# Tuning a minibinder against a Lactobacillus S-layer protein

The starting design was a 63-residue minibinder that lay against its target, an S-layer protein C-terminal domain-containing protein from Lactobacillus, using an acidic N-terminal loop and helices 1 and 3. Every structure and binding verdict here came from computation rather than experiment.

Target: MRFRLNTAVLRGGFFYDENGKSLGEKYYAYRAVTVNQSPITINGAKFYKLADRDAYIKVTNISGQGRVLKRNAYIYSTSKKRTTHNGAWKLYKGSTVTTYGGSYKFKNGKRYYRIGGPAKQYVRTSNFN

Starting binder: GEKEEEYDEEDEEKDMKKALKDAKKEVKNFSKKDRKEFTKAYKKYGNNPEAMIQTYIKLLARQ

The loop ran past the target's Arg11, Tyr104 and Lys105. Helix 1 covered target Tyr28 and Tyr30, with binder Glu12 paired to target Arg114, while helix 3 rested on target Thr7, Ala8, Ala32 and Pro118. Each candidate was built on, and compared with, the incumbent, the best design so far.

## Phe56, Asn57 and Ala60

Phenylalanine in place of Tyr56, asparagine in place of Ile57 and alanine in place of Leu60 gave a far poorer predicted binder. It could not be placed with confidence. The original helix 3 residues had covered target Thr7, Ala8, Ala32 and Pro118, so shrinking this nonpolar face probably hurt.

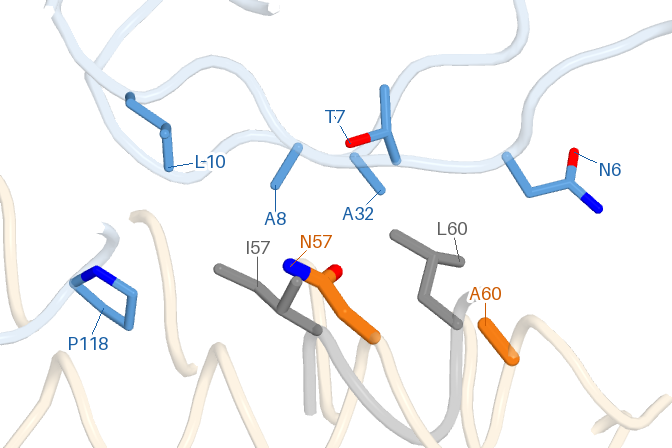
Asn57 and Ala60, overlaid on the earlier pose near target Thr7, Ala8 and Ala32, with old side chains gray, new ones orange and target residues blue. In every panel, a dashed line is a polar contact in that particular model; a bond that most other predictions lack is treated as absent in the text.

## Pro18

Proline in place of Lys18 left predicted binding about the same, and the incumbent stayed. Both residues leaned on target Tyr28, suggesting that this helix 1 contact needed no charge.

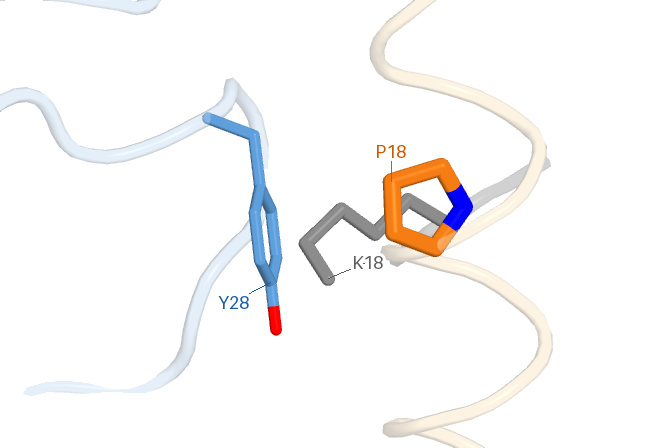
Proline in place of Lys18, beside target Tyr28.

## Asp6, Lys16 and Arg18

Aspartate in place of Glu6, lysine in place of Met16 and arginine in place of Lys18 were predicted to improve binding, and became part of the incumbent. Lys16 kept methionine's contact with target Tyr30 and also reached target Pro118, hydrogen-bonding to its backbone. Arg18 stayed on target Tyr28, while Asp6 lost the salt bridge to target Arg111. Lys16 was a plausible contributor, but was not tested alone.

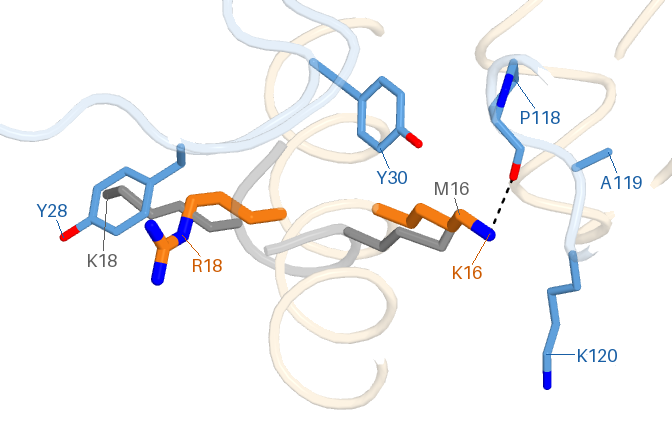
Lys16 and Arg18 with target Tyr28, Tyr30 and Pro118.

## Arg5, Trp50 and Lys54

Arginine in place of Glu5, tryptophan in place of Glu50 and lysine in place of Gln54 were predicted to destabilize the complex. Trp50 extended its packing to target Arg114 and Lys120, and Lys54 stayed on target Pro118. However, Arg5 sat near target Lys26, and adding positive charge against a basic surface may have outweighed the packing.

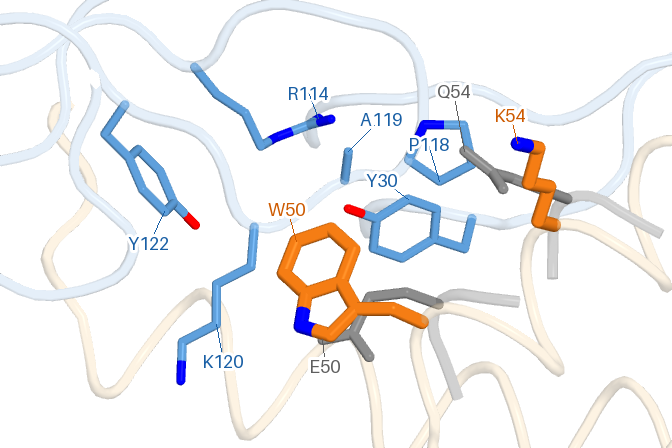
Trp50 and Lys54 near target Arg114, Pro118 and Lys120.

## Asp12

With aspartate in place of Glu12, the candidate was a better predicted binder and became the incumbent. The shorter helix 1 side chain kept the hydrogen bonds to target Tyr30 and Tyr104 and the salt bridge to target Arg114, while its packing shifted from that arginine to Tyr104. Aspartate perhaps held the same network with less flexibility to lose.

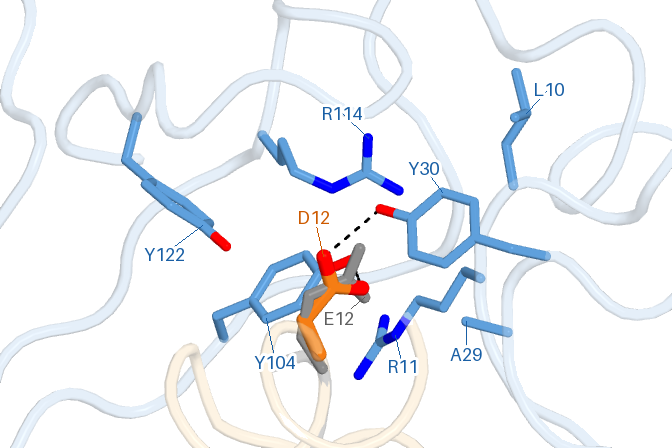
Aspartate in place of Glu12, among target Tyr30, Tyr104 and Arg114.

## Lys5 and Met7

Lysine in place of Glu5 and methionine in place of Tyr7 were predicted to stabilize the complex, and both were carried forward. Lys5 had no lasting contact. Met7 gave up target Arg11 and Gly12, stayed on target Tyr104 and formed a main-chain hydrogen bond with target Lys105. Binder Asp6 and Asp8 gained salt bridges to target Arg111 and Lys107, so the loop seemed to have settled more favorably.

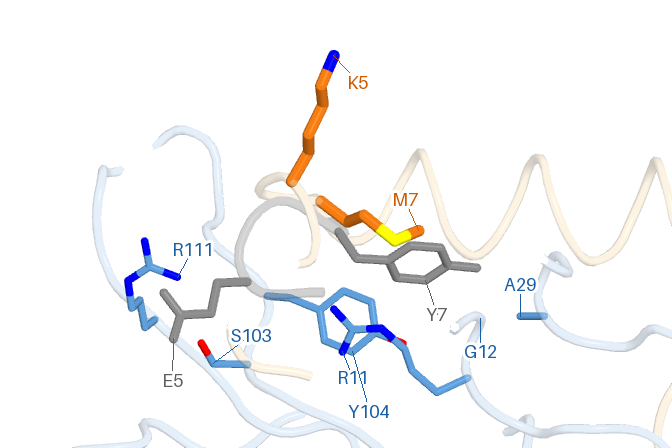
Lys5 and Met7 near target Arg11, Tyr104 and Arg111.

## Met53 and Leu61

A poorer predicted binder came from methionine in place of Ile53 and leucine in place of Ala61. Met53 still covered target Tyr30 and Pro118, but Leu61 traded a main-chain hydrogen bond with target Asn6 for packing on target Thr7. Extra bulk may have unseated the end of helix 3.

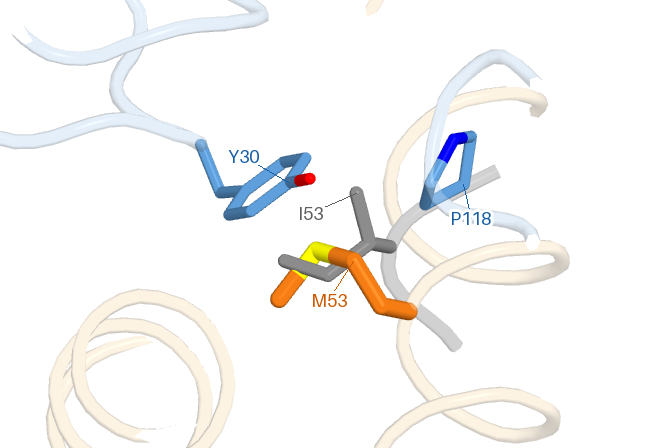
Methionine in place of Ile53, against target Tyr30 and Pro118.

## Ile6, Ile50 and Thr61

Isoleucine in place of both Asp6 and Glu50, with threonine in place of Ala61, was predicted to impair binding severely. Ile6 touched target Arg111 but could not pair with its charge, Ile50 lay against target Lys120, and Thr61 lost the bond to target Asn6. Removing acids beside basic residues was a likely cost.

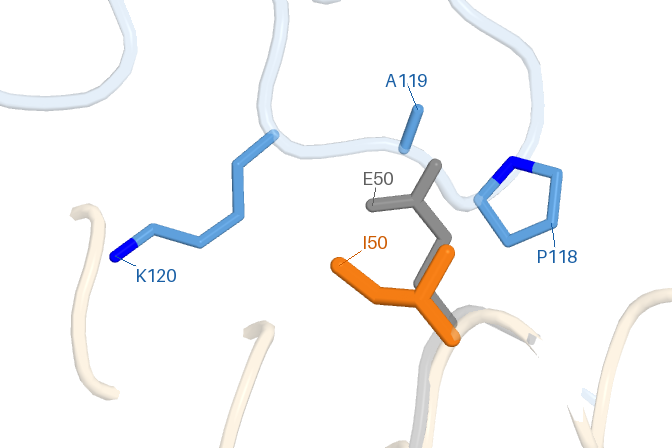
Isoleucine in place of Glu50, near target Ala119 and Lys120.

## Tyr12, Gln13 and Gln60

Tyrosine in place of Asp12, glutamine in place of Glu13 and glutamine in place of Leu60 were predicted to destabilize the complex greatly. No reliable pose emerged. The mutations removed the acid facing target Arg114, another beside target Lys120 and the leucine on target Ala8 and Ala32, plausibly weakening both helices' hold.

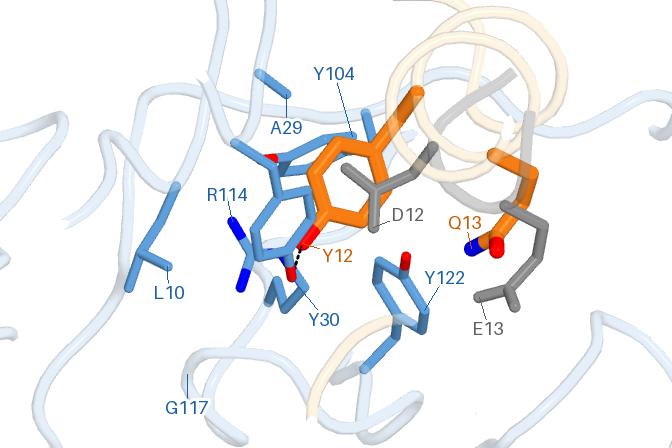
Tyr12 and Gln13 near target Tyr30, Tyr104 and Arg114.

## Thr7, Ser50 and Pro60

Threonine in place of Met7, serine in place of Glu50 and proline in place of Leu60 made a much poorer predicted binder. The pose moved, with Thr7 sliding to target Phe106 and Lys107 and Ser50 only grazing the surface. Pro60 lost leucine's packing and, lacking an amide hydrogen, may have distorted helix 3.

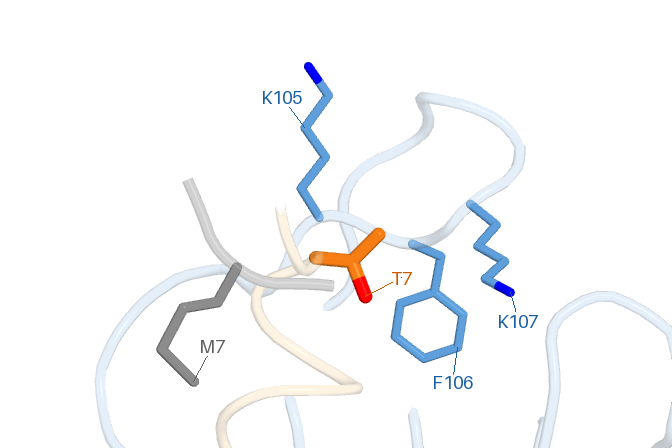
Threonine in place of Met7 near target Phe106 and Lys107, with the old binder overlaid on the new pose.

## Tyr7, Gly8 and Glu18

Predicted binding hardly changed with tyrosine in place of Met7, glycine in place of Asp8 and glutamate in place of Arg18, so the incumbent stood. Tyr7 kept the main-chain bond to target Lys105 and added packing on target Arg11. Gly8 lost target Lys107 and Glu18 left target Tyr28, suggesting that neither contact was essential.

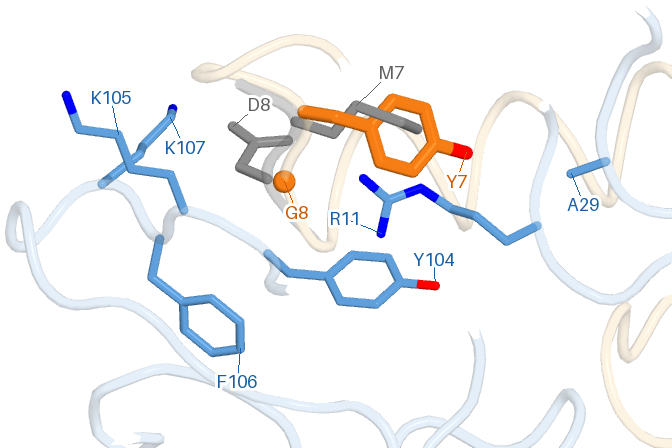
Tyr7 and Gly8 near target Arg11, Lys105 and Lys107.

## Pro4, Ser15 and Asn54

Proline in place of Glu4, serine in place of Asp15 and asparagine in place of Gln54 were predicted to impair binding. Pro4 lost a salt bridge to target Arg11 and a hydrogen bond to target Gly13, perhaps loosening the loop. Ser15 kept target Tyr30 but not Ala29, while Asn54 still touched target Pro118.

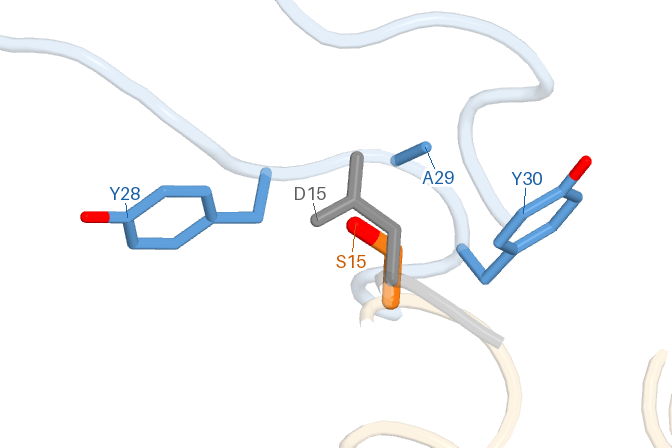
Serine in place of Asp15, near target Ala29 and Tyr30.

## Lys9 and Leu16

The candidate with lysine in place of Glu9 and leucine in place of Lys16 was a far poorer predicted binder. Lys9 gained bonds to the target backbone but brought its charge near target Lys120. Leu16 kept target Tyr30 and lost Pro118. Repulsion and the missing hydrogen bond could both have contributed.

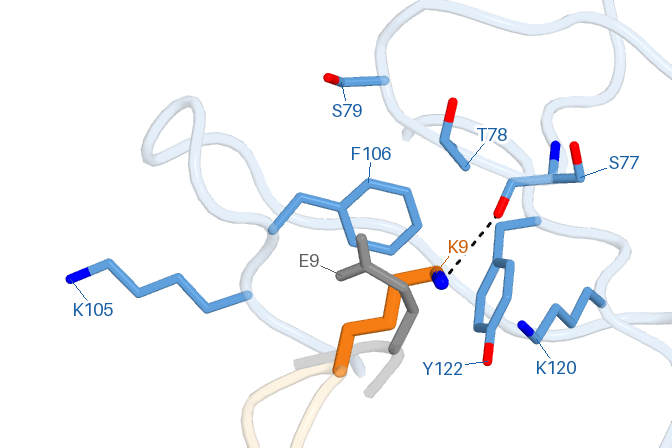
Lysine in place of Glu9, near target Ser77, Phe106 and Lys120.

## Arg56

Arginine in place of Tyr56 was predicted to destabilize the complex. Tyrosine had only brushed target Ala32, whereas arginine hydrogen-bonded to the backbone of target Tyr30. Binder Leu60 meanwhile came off target Ala32, so the new bond may have cost nonpolar packing.

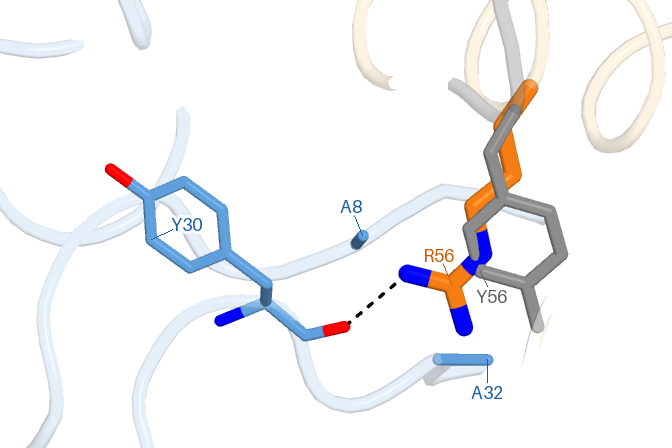
Arginine in place of Tyr56, near target Tyr30 and Ala32.

## Leu9 and Val53

Leucine in place of Glu9 and valine in place of Ile53 yielded a poorer predicted binder. Both kept their partners, target Phe106 and Tyr122 for Leu9 and target Tyr30 and Pro118 for Val53, so direct contacts explained little. Elsewhere, binder Asp12 lost its bond to target Tyr104.

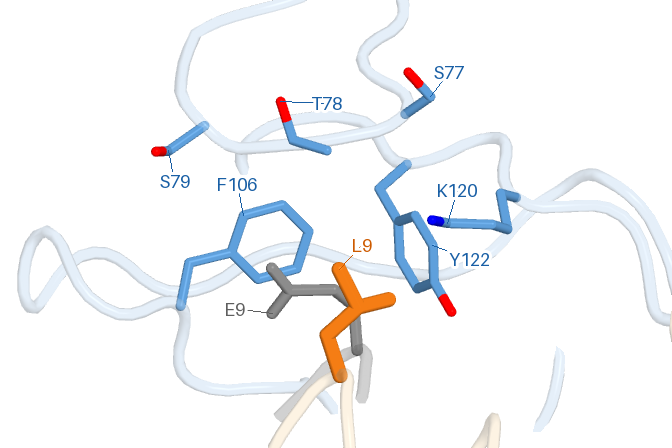
Leucine in place of Glu9, against target Phe106 and Tyr122.

## Tyr7 and Ser53

Tyrosine in place of Met7 and serine in place of Ile53 were predicted to impair binding sharply. Tyr7 kept methionine's contacts and added others, but Ser53 no longer reached target Tyr30. Since Tyr7 had been tolerated earlier, the small polar serine was the likelier cause.

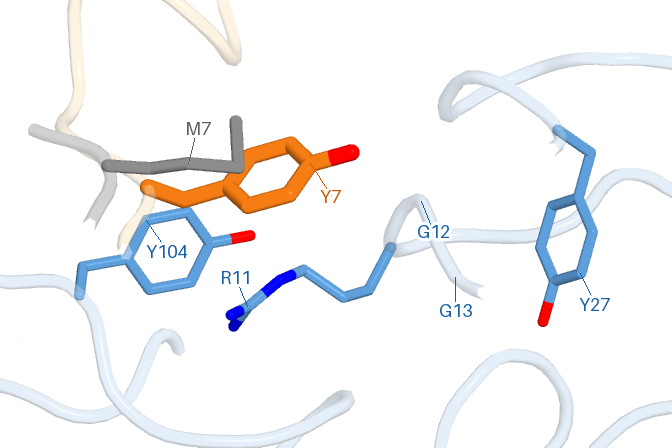
Tyrosine in place of Met7, near target Arg11, Gly12 and Tyr104.

## Glu8, Tyr53 and Leu57

Glutamate in place of Asp8, tyrosine in place of Ile53 and leucine in place of Ile57 produced a much poorer predicted binder. Glu8 missed target Lys107, Tyr53 added a bond to target Tyr30's backbone, and Leu57 moved from target Ala8 to Pro118. Helix 3 lost contacts with target Asn6 and Ala32, as though wedged out of position.

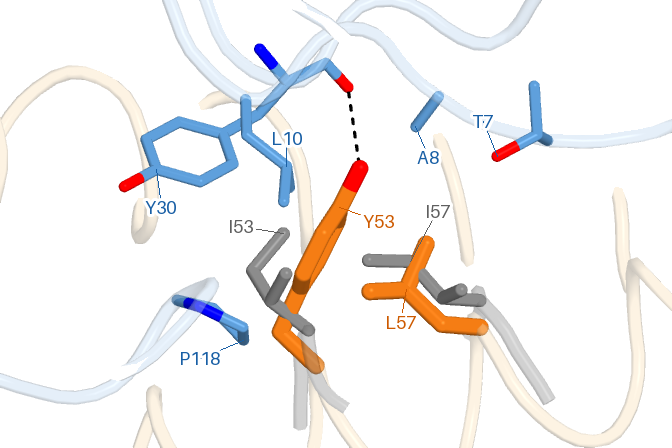
Tyr53 and Leu57 near target Ala8, Tyr30 and Pro118.

## Tyr16

Tyrosine in place of Lys16 was predicted to impair binding. It retained lysine's contacts and added hydrogen bonds to target Arg114 and Lys120, but binder Asp12 stopped packing on target Tyr30. The ring may have crowded that neighboring network.

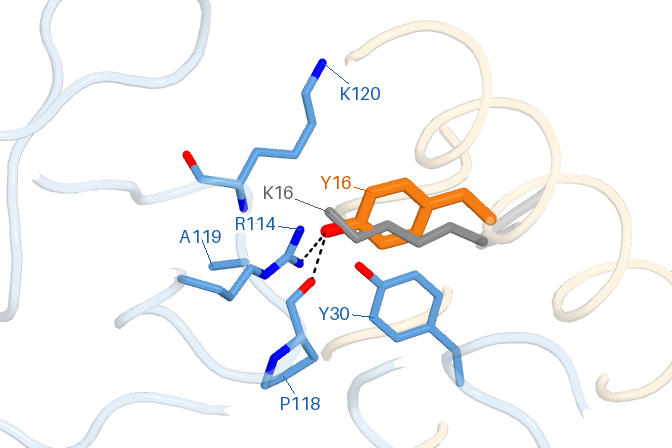
Tyrosine in place of Lys16, among target Tyr30, Arg114 and Pro118.

## Leu9 and Trp12

Leucine in place of Glu9 and tryptophan in place of Asp12 were predicted to destabilize the complex severely. Leu9 came off target Phe106 and Tyr122. Trp12 packed widely but lost the salt bridge to target Arg114 and the bonds to target Tyr30 and Tyr104, for which bulk seemed a poor substitute.

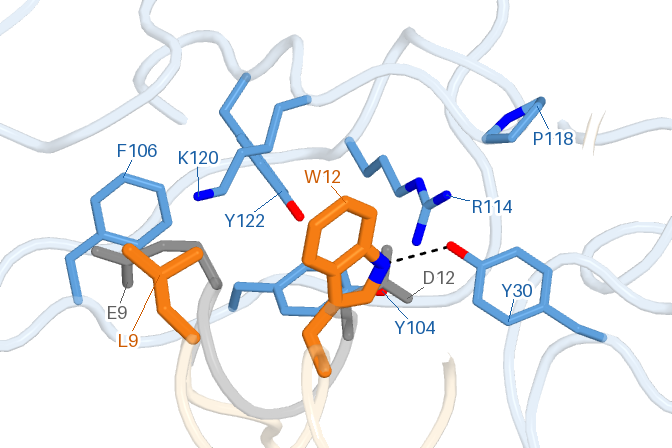
Leu9 and Trp12 near target Tyr30, Tyr104 and Arg114.

## What the target wants

The best design carried Lys5, Asp6, Met7, Asp12, Lys16 and Arg18. It was a far better predicted binder than the start, with a confidently modelled interface.

Final binder: GEKEKDMDEEDDEKDKKRALKDAKKEVKNFSKKDRKEFTKAYKKYGNNPEAMIQTYIKLLARQ

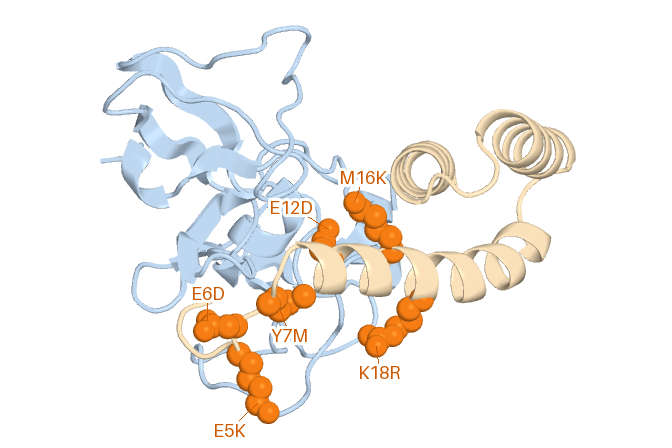
The final complex, with the target pale blue, the binder pale orange and side chains differing from the start as orange spheres.

On helix 1, the predictions favored a short acid at binder position 12, between target Tyr30, Tyr104 and Arg114, with glutamate at 9 and lysine at 16 reaching target Pro118. Position 18 was permissive. In the loop, they favored acids at 4 and 6 facing target Arg11 and Arg111, and methionine or tyrosine at 7, its main chain bonded to target Lys105.

On helix 3, they favored Ile53, Ile57 and Leu60 over the nonpolar patch of target Tyr30, Pro118, Ala8 and Ala32, with Glu50, Tyr56 and a small Ala61 retained. Much of this evidence came from combined mutations, but it argued against aromatics at 12 or 16, positive charge at 9 or 56, and any polar or ill-fitting replacement on that nonpolar face.